# Designing an antibody Fv against ribosomal protein uS9

The target is uS9, a protein of the small ribosomal subunit, from Elusimicrobiota. The binding site spans several strands, with neighbouring loop and helix residues, and mixes basic side chains with nonpolar ones. The binder is an antibody Fv made of VH and VL, and residues are numbered sequentially along each chain.

Target sequence: MGKNEAVRATGRRKNAIAQVRVLPKGEGKITVNAKPVEIYFNGLPHQVRDVRSPLEVIESAKGNDYVVKVIGGGISGQAGAARHAIARALVKVDEKNKKALKAAGFLTRDPRMVERKKSGQPKARKRFQYSKR

Starting design: VH: EVQLQESGPSLVKPSQTLSLTCSVTGDSVTNNAWSWIRKFPGNKLEYMGYIFVDGNTEYHPSLKSRISITRDTSKNQHYLQLSSVTTEDTATYYCANILGDYWGEGTLVTVSA VL: DIVLTQSPATLSVTPGDSVSLSCRASQSVEDLLHWYQQKSHESPRLLIKYASESLSGIPSRFSGSGSGTDFTLSINSVETEDFGMYFCQQIDLDLTTFGGGTKLEIK

Modelled complex:
């Protein structure tokens, strides 16, 4: 296993933590806990889309493969943690990636988790709808 | 609600293999990554390694030639084996989940002739 | 390997004092650092996760701060039950490591 040569990063969301290894000269494949990302998330398109979304922001990222380990939380948290880890890894690959990934909001863990705990209400859909008004 | 309990011998002779069991209740052994940590005399902690949710393992480089961490899903247990022990392996051994939320009570293992 | 250096090795205080314990990483660990307390004859107890996040059941006098390489655990108005060992841990899904610990003792 060529772990010492690969770019690595850690991400998290809620109680989930993820670590990614970036394998150069790939074709945009993502594995999560040794399964293709589509299989790991049982075909759930929102979670798969979340994990892949940094590759849509950084086109050159599709030239790598990604090996992700996730643990903790639920499937939504794990997808967010994986996205966060991939985004942080892409900044390590090339610092020029930071601006676009920050603008997309992929470089921060979800501060709404802290607000949600304080309020006791799920606000994800309400916040999304508010920003679309 | 998750509880961890170590079990195994308290005394092991040099050159033998130390074998410990961690029994997990309140969750499936496959839903977490499980680690072994030991505390030496003098209050130093050493992270020995873990078995991940997918069954793969990672070990501290200094132990890599002597350590094995495995699990048995039917018994809901995971295990530590440390071969060729010396008196320097005398420690209190803990099992824990990798994120540190849950710890066993610990078991003192003394290596002496 | 990431090395965590805790200082001081021993900190002697009287109950009521406020104290700060230091953990320094040899390279950035971002906010992926946990703090533990371990009293005599007990297992480690998670006090602070991810540098600064509080936990249910942990007294509010414990707080954490820092990111990158420099981290601090603060205890406001130390109580007698707070004496013991304190460890930091960096979180790495390849292999995690612990600091050498700080012993908080009376007098």
């Amino acid at each position: 296993m060529g772990k010492n040569e690969a770019v690595r990063a850690t991400g998290r969301r809620k109680n989930a933590i993820a670590q990614v290894r970036v394998l150069p000269k790939g074709e945009g494949k993502i594995t999560v806990n040794a399964k293709p990302v589509e299989i790991y998330f049982n075909g759930l398109p929102h979670q798969v889309r979340d994990v892949r979304s940094p590759l849509e922001v950084i086109e050159s990222a599709k030239g790598n493969d990604y090996v992700v380990k996730v643990i903790g939380g639920g499937i939504s948290g794990q997808a967010g943690a994986a996205r966060h880890a991939i985004a942080r890894a892409l900044v390590k690959v090339d610092e020029k990636n930071k601006k676009a990934l920050k603008a997309a909001g992929f470089l921060t863990r979800d501060p709404r988790m802290v607000e949600r705990k304080k309020s006791g209400q799920p606000k994800a859909r309400k916040r999304f709808q508010y920003s679309k008004r | 609600e998750v509880q961890l309990q170590e079990s195994g011998p308290s005394l092991v002779k040099p050159s033998q293999t130390l074998s410990l069991t961690c029994s997990v209740t309140g969750d499936s052994v496959t839903n977490n990554a499980w680690s072994w940590i030991r505390k030496f005399p003098g209050n130093k902690l050493e992270y020995m390694g873990y078995i991940f949710v997918d069954g793969n393992t990672e070990y501290h480089p200094s132990l890599k030639s002597r350590i094995s961490i495995t699990r048995d899903t039917s018994k809901n247990q995971h295990y530590l084996q440390l071969s060729s022990v010396t008196t320097e392996d005398t420690a209190t051994y803990y099992c824990a989940n990798i994120l540190g939320d849950y710890w066993g009570e610990g078991t003192l293992v003394t290596v002496s002739a | 390997d990431i090395v965590l250096t805790q200082s001081p090795a021993t900190l002697s205080v009287t109950p009521g004092d406020s104290v700060s314990l230091s953990c320094r990483a040899s390279q950035s660990v971002e906010d992926l650092l946990h703090w533990y307390q371990q009293k005599s004859h007990e297992s480690p107890r998670l006090l602070i996760k991810y540098a600064s996040e509080s936990l249910s059941g942990i007294p509010s006098r414990f707080s954490g701060s820092g990111s990158g390489t420099d981290f601090t655990l603060s205890i406001n108005s130390v109580e007698t039950e707070d004496f013991g060992m304190y460890f930091c841990q960096q979180i790495d899904l390849d292999l995690t490591t612990f600091g050498g610990g700080t012993k908080l003792e009376i007098k």

All structures and effects on binding here are computed, and none has been tested experimentally. Each trial mutates the incumbent, meaning the best design so far, and is compared with it.

## 1. VH Ile98 and Asp101

This trial puts phenylalanine in place of VH Ile98 and glutamate in place of VH Asp101. Ile98, in CDR-H3, rests against target Ile71, while Asp101 makes no lasting contact.

The pair is predicted to strengthen the interaction and becomes the incumbent. Phe98 still meets Ile71, and Glu101 stays clear of the target. Elsewhere, VH Phe52 gains target Asn33 and VL Leu32 gains target Arg12. The larger ring may cover Ile71 better, but neither mutation is tested alone.

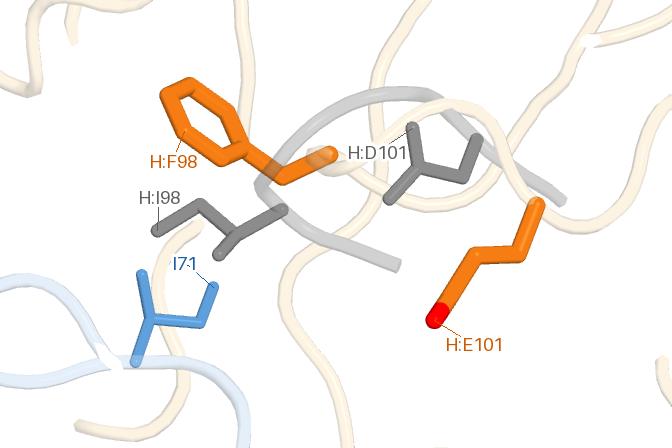
Phenylalanine in place of VH Ile98 and glutamate in place of VH Asp101, shown with target Ile71; old side chains are gray, new ones orange and target residues blue. The close-ups each come from a single predicted structure, whose polar contacts are dashed; the text follows the consensus of the predictions, so the two can differ.

## 2. VH Asn31 and Asn56

Serine goes in place of VH Asn31 in CDR-H1, and phenylalanine in place of VH Asn56 in CDR-H2. Neither asparagine touches the target consistently.

The prediction is a worse binder, so the incumbent stays. Phe56 lies against target Lys69, and Ser31 finds no partner. These contacts do not explain the loss.

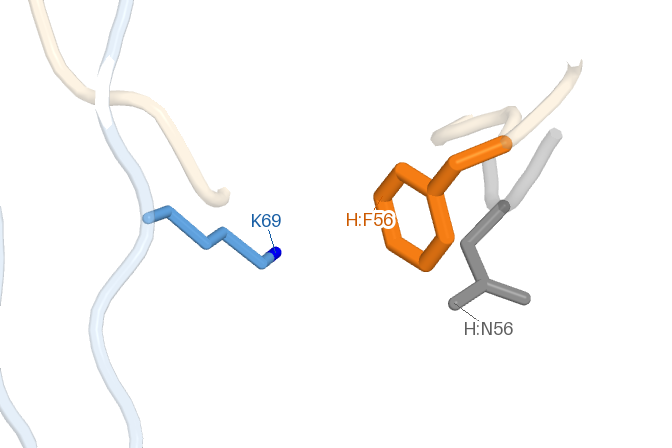
Phenylalanine in place of VH Asn56, with target Lys69.

## 3. VH Phe52 and VL Glu53

The mutations are threonine in place of VH Phe52 and glutamine in place of VL Glu53. Phe52 covers target Asn33, Lys69 and Ile71 from CDR-H2, and Glu53 forms a salt bridge from CDR-L2 to target Arg12.

With these changes, predicted affinity stays about level, and the incumbent is kept. Thr52 only grazes target Asn33 and Val70, and Gln53 only brushes Arg12. However, VH Ala33 and Tyr50 now reach target Ile71, and VH Asp54 hydrogen-bonds to Asn33. The smaller residue may let its neighbours approach, offsetting the lost contacts.

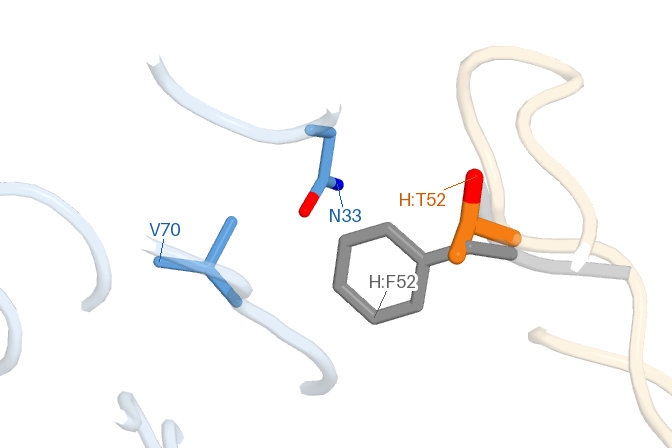
Threonine in place of VH Phe52, with target Asn33 and Val70 and the old binder laid onto the new pose.

## 4. VH Phe52 and Asn56

This trial combines threonine in place of VH Phe52 with phenylalanine in place of VH Asn56. Phe52 contacts target Asn33, Lys69 and Ile71, whereas Asn56 has no steady partner.

The modelled grip tightens, and this design becomes the incumbent. Thr52 touches Ile71, and Phe56 spreads across target Asn33, Ala34 and Lys69. The neighbouring contacts gained in trial 3 return, although VL Asp31 loses its salt bridge to target Arg109.

Neither mutation helps in its earlier pairing, which suggests that they cooperate: removing the ring at 52 may make room for one at 56. The other mutations in those trials leave this uncertain.

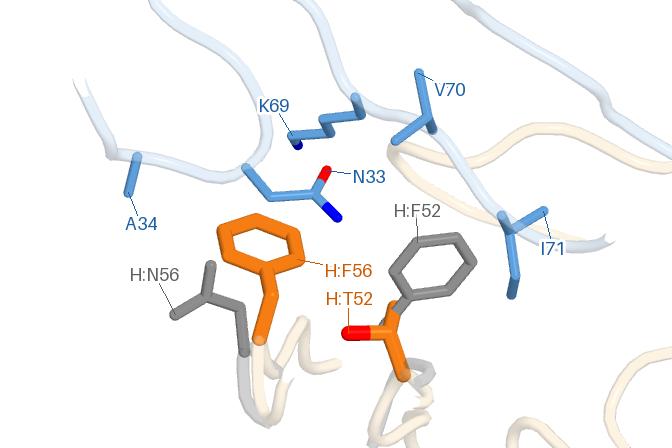
Threonine in place of VH Phe52 and phenylalanine in place of VH Asn56, with target Asn33, Ala34, Lys69, Val70 and Ile71 and the old binder laid onto the new pose.

## 5. VL Asp94

Tryptophan goes in place of VL Asp94, a CDR-L3 residue that forms salt bridges with target Arg8 and Lys69.

This mutation strengthens the predicted interaction and is carried forward. Trp94 lies across target Gln19, Val20, Arg21 and Lys69. VL Glu30 also gains a hydrogen bond to target Thr10 and a salt bridge to Lys92, and the VL Ile91 backbone bonds to Gln19. Arginine and lysine have long hydrocarbon stems, and covering them with a broad ring is probably worth more here than pairing with their charges.

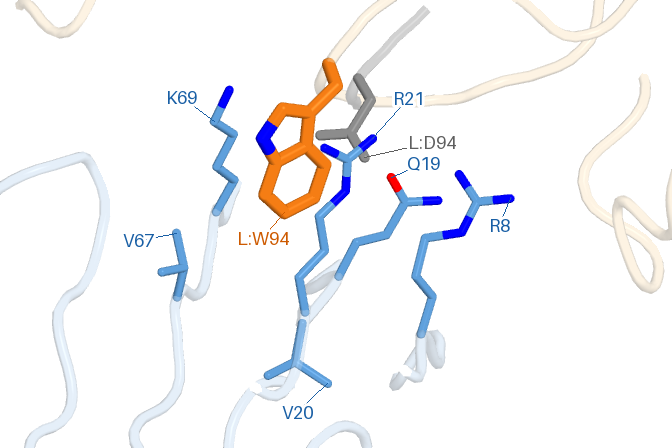
Tryptophan in place of VL Asp94, with target Arg8, Gln19, Val20, Arg21, Val67 and Lys69.

## 6. VH Phe56 and VL Glu30

The mutations are isoleucine in place of VH Phe56 and tryptophan in place of VL Glu30. Phe56 covers target Asn33, Ala34 and Lys69. Glu30, in CDR-L1, hydrogen-bonds to target Thr10 and pairs with Arg88 and Lys92.

The model gives a far worse binder, and the incumbent stands. Ile56 scarcely reaches Asn33, and Trp30 merely leans on Arg88. VH Asp54 also loses its hold on target Tyr40. Losing either the flat ring or the well-placed acid could account for the drop.

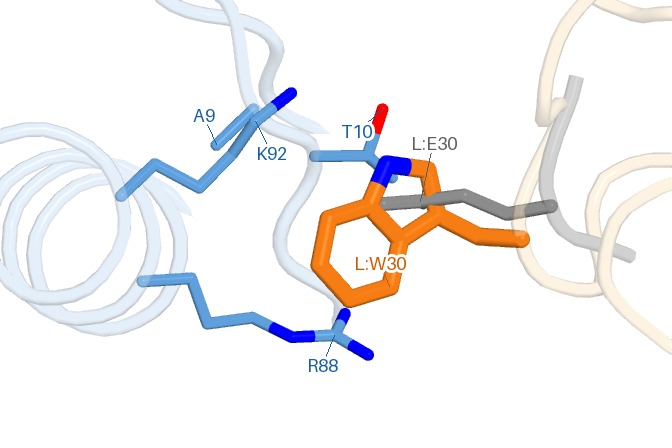
Tryptophan in place of VL Glu30, with target Ala9, Thr10, Arg88 and Lys92.

## 7. VH Phe56 and VL Asp31

Tyrosine goes in place of VH Phe56, and serine in place of VL Asp31. Phe56 sits on target Asn33, Ala34 and Lys69, and Asp31 forms a salt bridge from CDR-L1 to target Arg12.

Affinity is expected to stay put, so neither mutation is kept. Tyr56 preserves the ring's contacts and adds a hydrogen bond to Lys69, while Ser31 loses touch with the target. Either both changes matter little or they cancel.

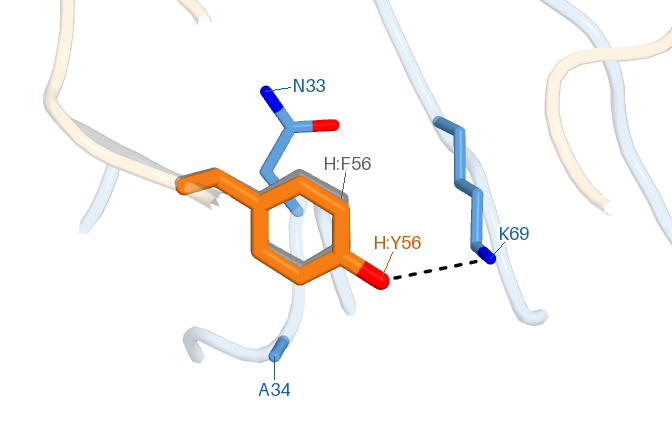
Tyrosine in place of VH Phe56, with target Asn33, Ala34 and Lys69.

## 8. VL Leu93

This trial puts phenylalanine in place of VL Leu93. The leucine, in CDR-L3, nestles among target Gln19, Lys69, Val70 and Ile71, and its backbone hydrogen-bonds to Gln19.

The computed grip loosens, and leucine stays. Phe93 contacts only target Arg8, and the hydrogen bonds from VH Asp54 to target Tyr40 and from VL Glu30 to Thr10 disappear. The ring probably does not fit the space that leucine fills.

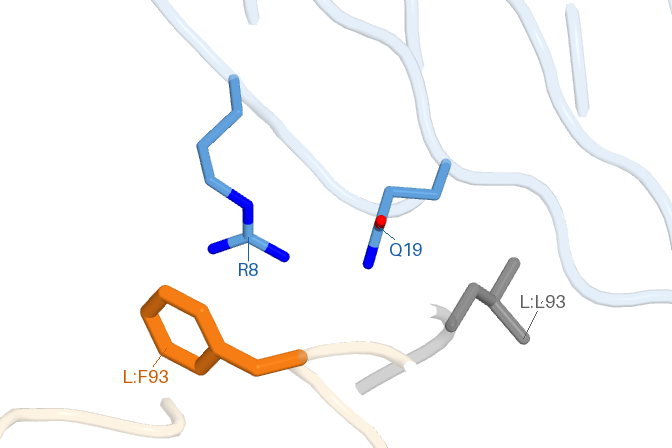
Phenylalanine in place of VL Leu93, with target Arg8 and Gln19 and the old binder laid onto the new pose.

## 9. VH Ala33

Serine goes in place of VH Ala33, which touches target Ile71 from CDR-H1.

The mutation leaves the predicted interaction essentially unchanged and is not adopted. Ser33 keeps the Ile71 contact, suggesting that a small hydroxyl fits but adds nothing.

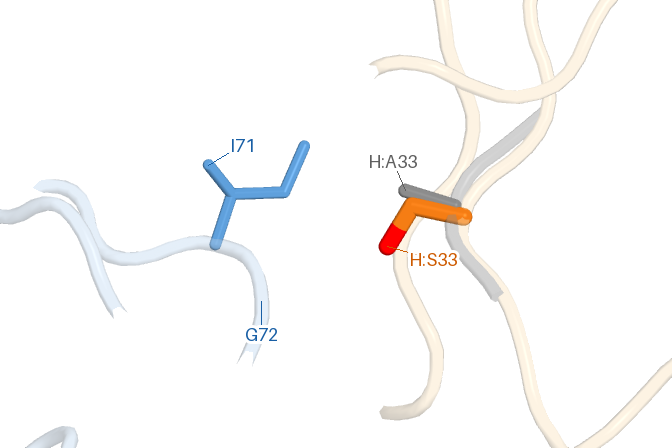
Serine in place of VH Ala33, with target Ile71 and Gly72.

## 10. VL Leu32 and Ile91

The mutations are asparagine in place of VL Leu32 and threonine in place of VL Ile91. Leu32 rests on target Thr10 from CDR-L1, and Ile91, in CDR-L3, makes a backbone hydrogen bond to target Gln19.

This is predicted to be a much poorer binder and is dropped. The pose shifts, Asn32 hardly meets Thr10, and Thr91 has no steady contact. Because the lost bond at 91 comes from the backbone, the polar replacements may act by unsettling the VL loops. Their separate effects are unknown.

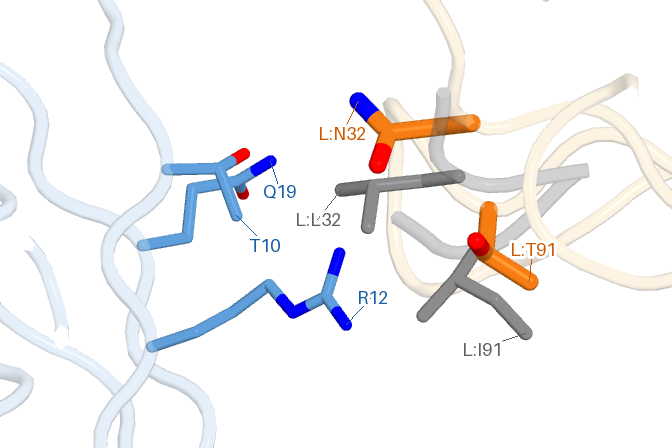
Asparagine in place of VL Leu32 and threonine in place of VL Ile91, with target Thr10, Arg12 and Gln19.

## 11. VL Asp31

Glutamine goes in place of VL Asp31, the salt-bridge partner of target Arg12.

Modelled affinity holds roughly steady, and the incumbent remains. Gln31 makes no lasting contact, and VL Leu93 no longer packs against target Gln19. Together with trial 7, this suggests that the salt bridge contributes little, perhaps because VL Glu53 also pairs with Arg12.

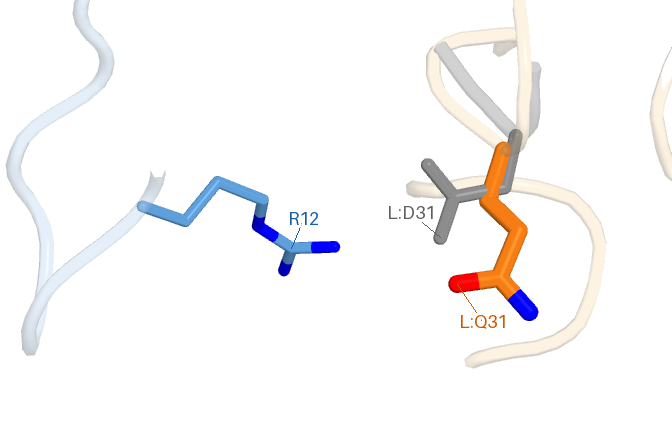
Glutamine in place of VL Asp31, with target Arg12.

## 12. VL Gln27 and Leu93

This trial puts arginine in place of VL Gln27 and valine in place of VL Leu93. Gln27, in CDR-L1, just skims target Arg8. Leu93 contacts target Gln19, Lys69, Val70 and Ile71.

The predicted grip becomes far looser, and both mutations are discarded. The pose moves, Arg27 brings a positive charge close to Arg8, and Val93 loses steady contact. Repulsion and a side chain too short for its site are both plausible causes. With trial 8, this points to a need for leucine's particular shape.

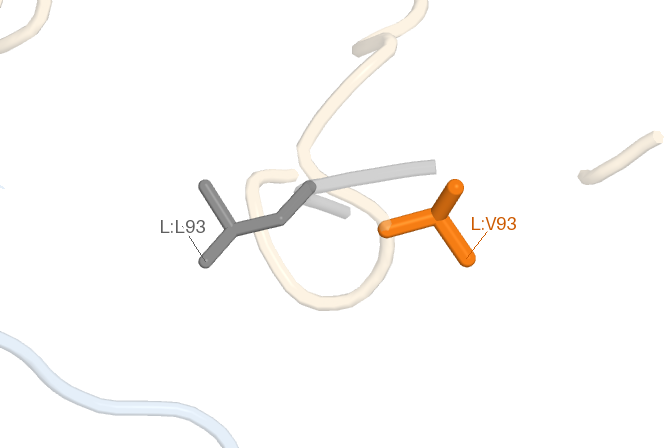
Valine in place of VL Leu93, with the old binder laid onto the new pose and no target residue close enough to be drawn.

## 13. VL Tyr50

Glycine goes in place of VL Tyr50, which lies against target Arg12 and Ile17 from CDR-L2.

The computed interaction is about as strong as before, and the incumbent is retained. Gly50 makes no steady contact, and VL Glu53 loses its salt bridge, but VL Leu32 now touches Arg12. The tyrosine appears dispensable, possibly because Leu32 partly compensates.

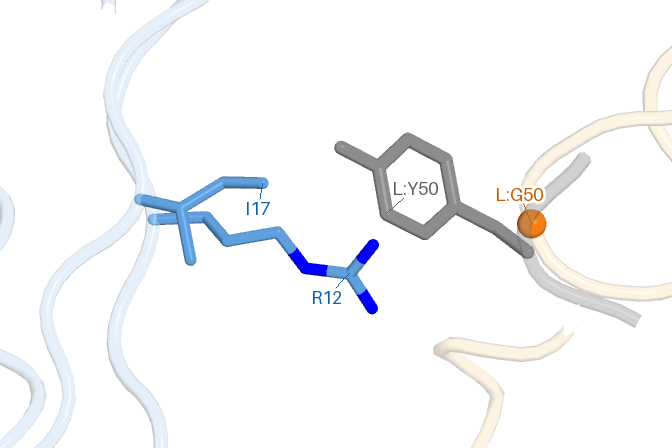
Glycine in place of VL Tyr50, with target Arg12 and Ile17.

## 14. VH Phe56 and VL Glu53

The mutations are lysine in place of VH Phe56 and aspartate in place of VL Glu53. Phe56 covers target Asn33, Ala34 and Lys69, and Glu53 pairs with target Arg12.

The prediction is a far weaker binder, so the incumbent stays. Lys56 sits against the like-charged target Lys35, Asp53 has no steady partner, and VH Asp54 loses target Asn33 and Tyr40. Trial 3 tolerates losing the Glu53 salt bridge, so lysine is the likelier cause, though it is not isolated.

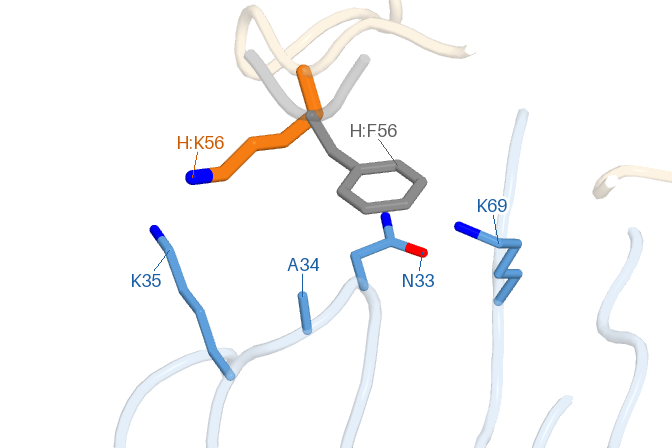
Lysine in place of VH Phe56, with target Asn33, Ala34, Lys35 and Lys69.

## 15. VH Thr52 and VL Trp94

Asparagine goes in place of VH Thr52, and methionine in place of VL Trp94. Thr52 touches target Ile71, and Trp94 spans target Gln19, Val20, Arg21 and Lys69.

Predicted affinity falls sharply, and the pair is not kept. Asn52 retains Ile71 and hydrogen-bonds to the backbone of target Val70 and Gly72, but Met94 reaches only Lys69. The pose shifts, and VH Phe56 loses Asn33, Ala34 and Lys69. The new hydrogen bonds apparently cannot make up for the lost aromatic packing, which either mutation might help disrupt.

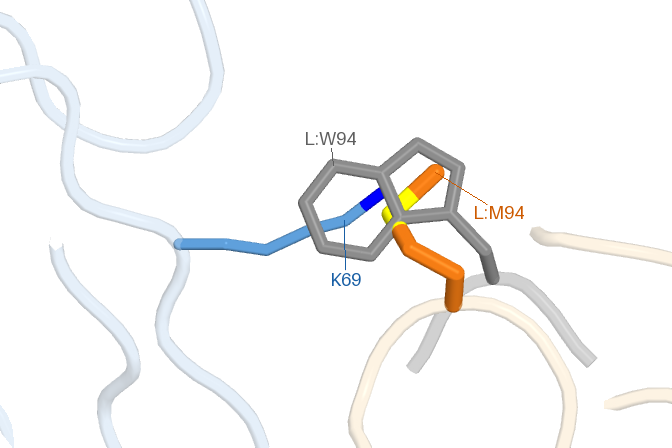
Methionine in place of VL Trp94, with target Lys69 and the old binder laid onto the new pose.

## The best design and what the target wants

The best design comes from trial 5 and is predicted to bind far better than the start, with a confidently modelled interface. It carries VH Thr52, Phe56, Phe98 and Glu101, and VL Trp94.

Final design: VH: EVQLQESGPSLVKPSQTLSLTCSVTGDSVTNNAWSWIRKFPGNKLEYMGYITVDGFTEYHPSLKSRISITRDTSKNQHYLQLSSVTTEDTATYYCANFLGEYWGEGTLVTVSA VL: DIVLTQSPATLSVTPGDSVSLSCRASQSVEDLLHWYQQKSHESPRLLIKYASESLSGIPSRFSGSGSGTDFTLSINSVETEDFGMYFCQQIDLWLTTFGGGTKLEIK

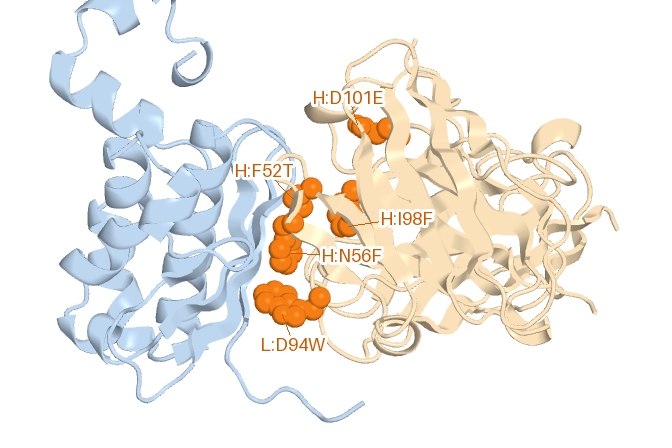
The whole final complex, with the target pale blue, the binder pale orange and side chains that differ from the start as orange spheres.

The predictions favor shape-matched packing around target Gln19, Lys69 and Ile71. That means tryptophan at VL 94, leucine at VL 93, and phenylalanine or tyrosine at VH 56 alongside the small threonine at VH 52. VH Phe98 and a small residue at VH 33 also meet Ile71.

Evidence from paired mutations supports keeping VL Leu32 and Ile91 nonpolar, and VL Glu30 acidic beside target Arg88 and Lys92. Contacts with target Arg12 look more negotiable, as VL 31 and 50 each tolerate replacement.

The predictions disfavor a bulkier or shorter residue at VL 93 and designs that give up the ring at VH 56 or VL 94. They also argue against positive charges at VH 56 and VL 27, which face target Lys35 and Arg8.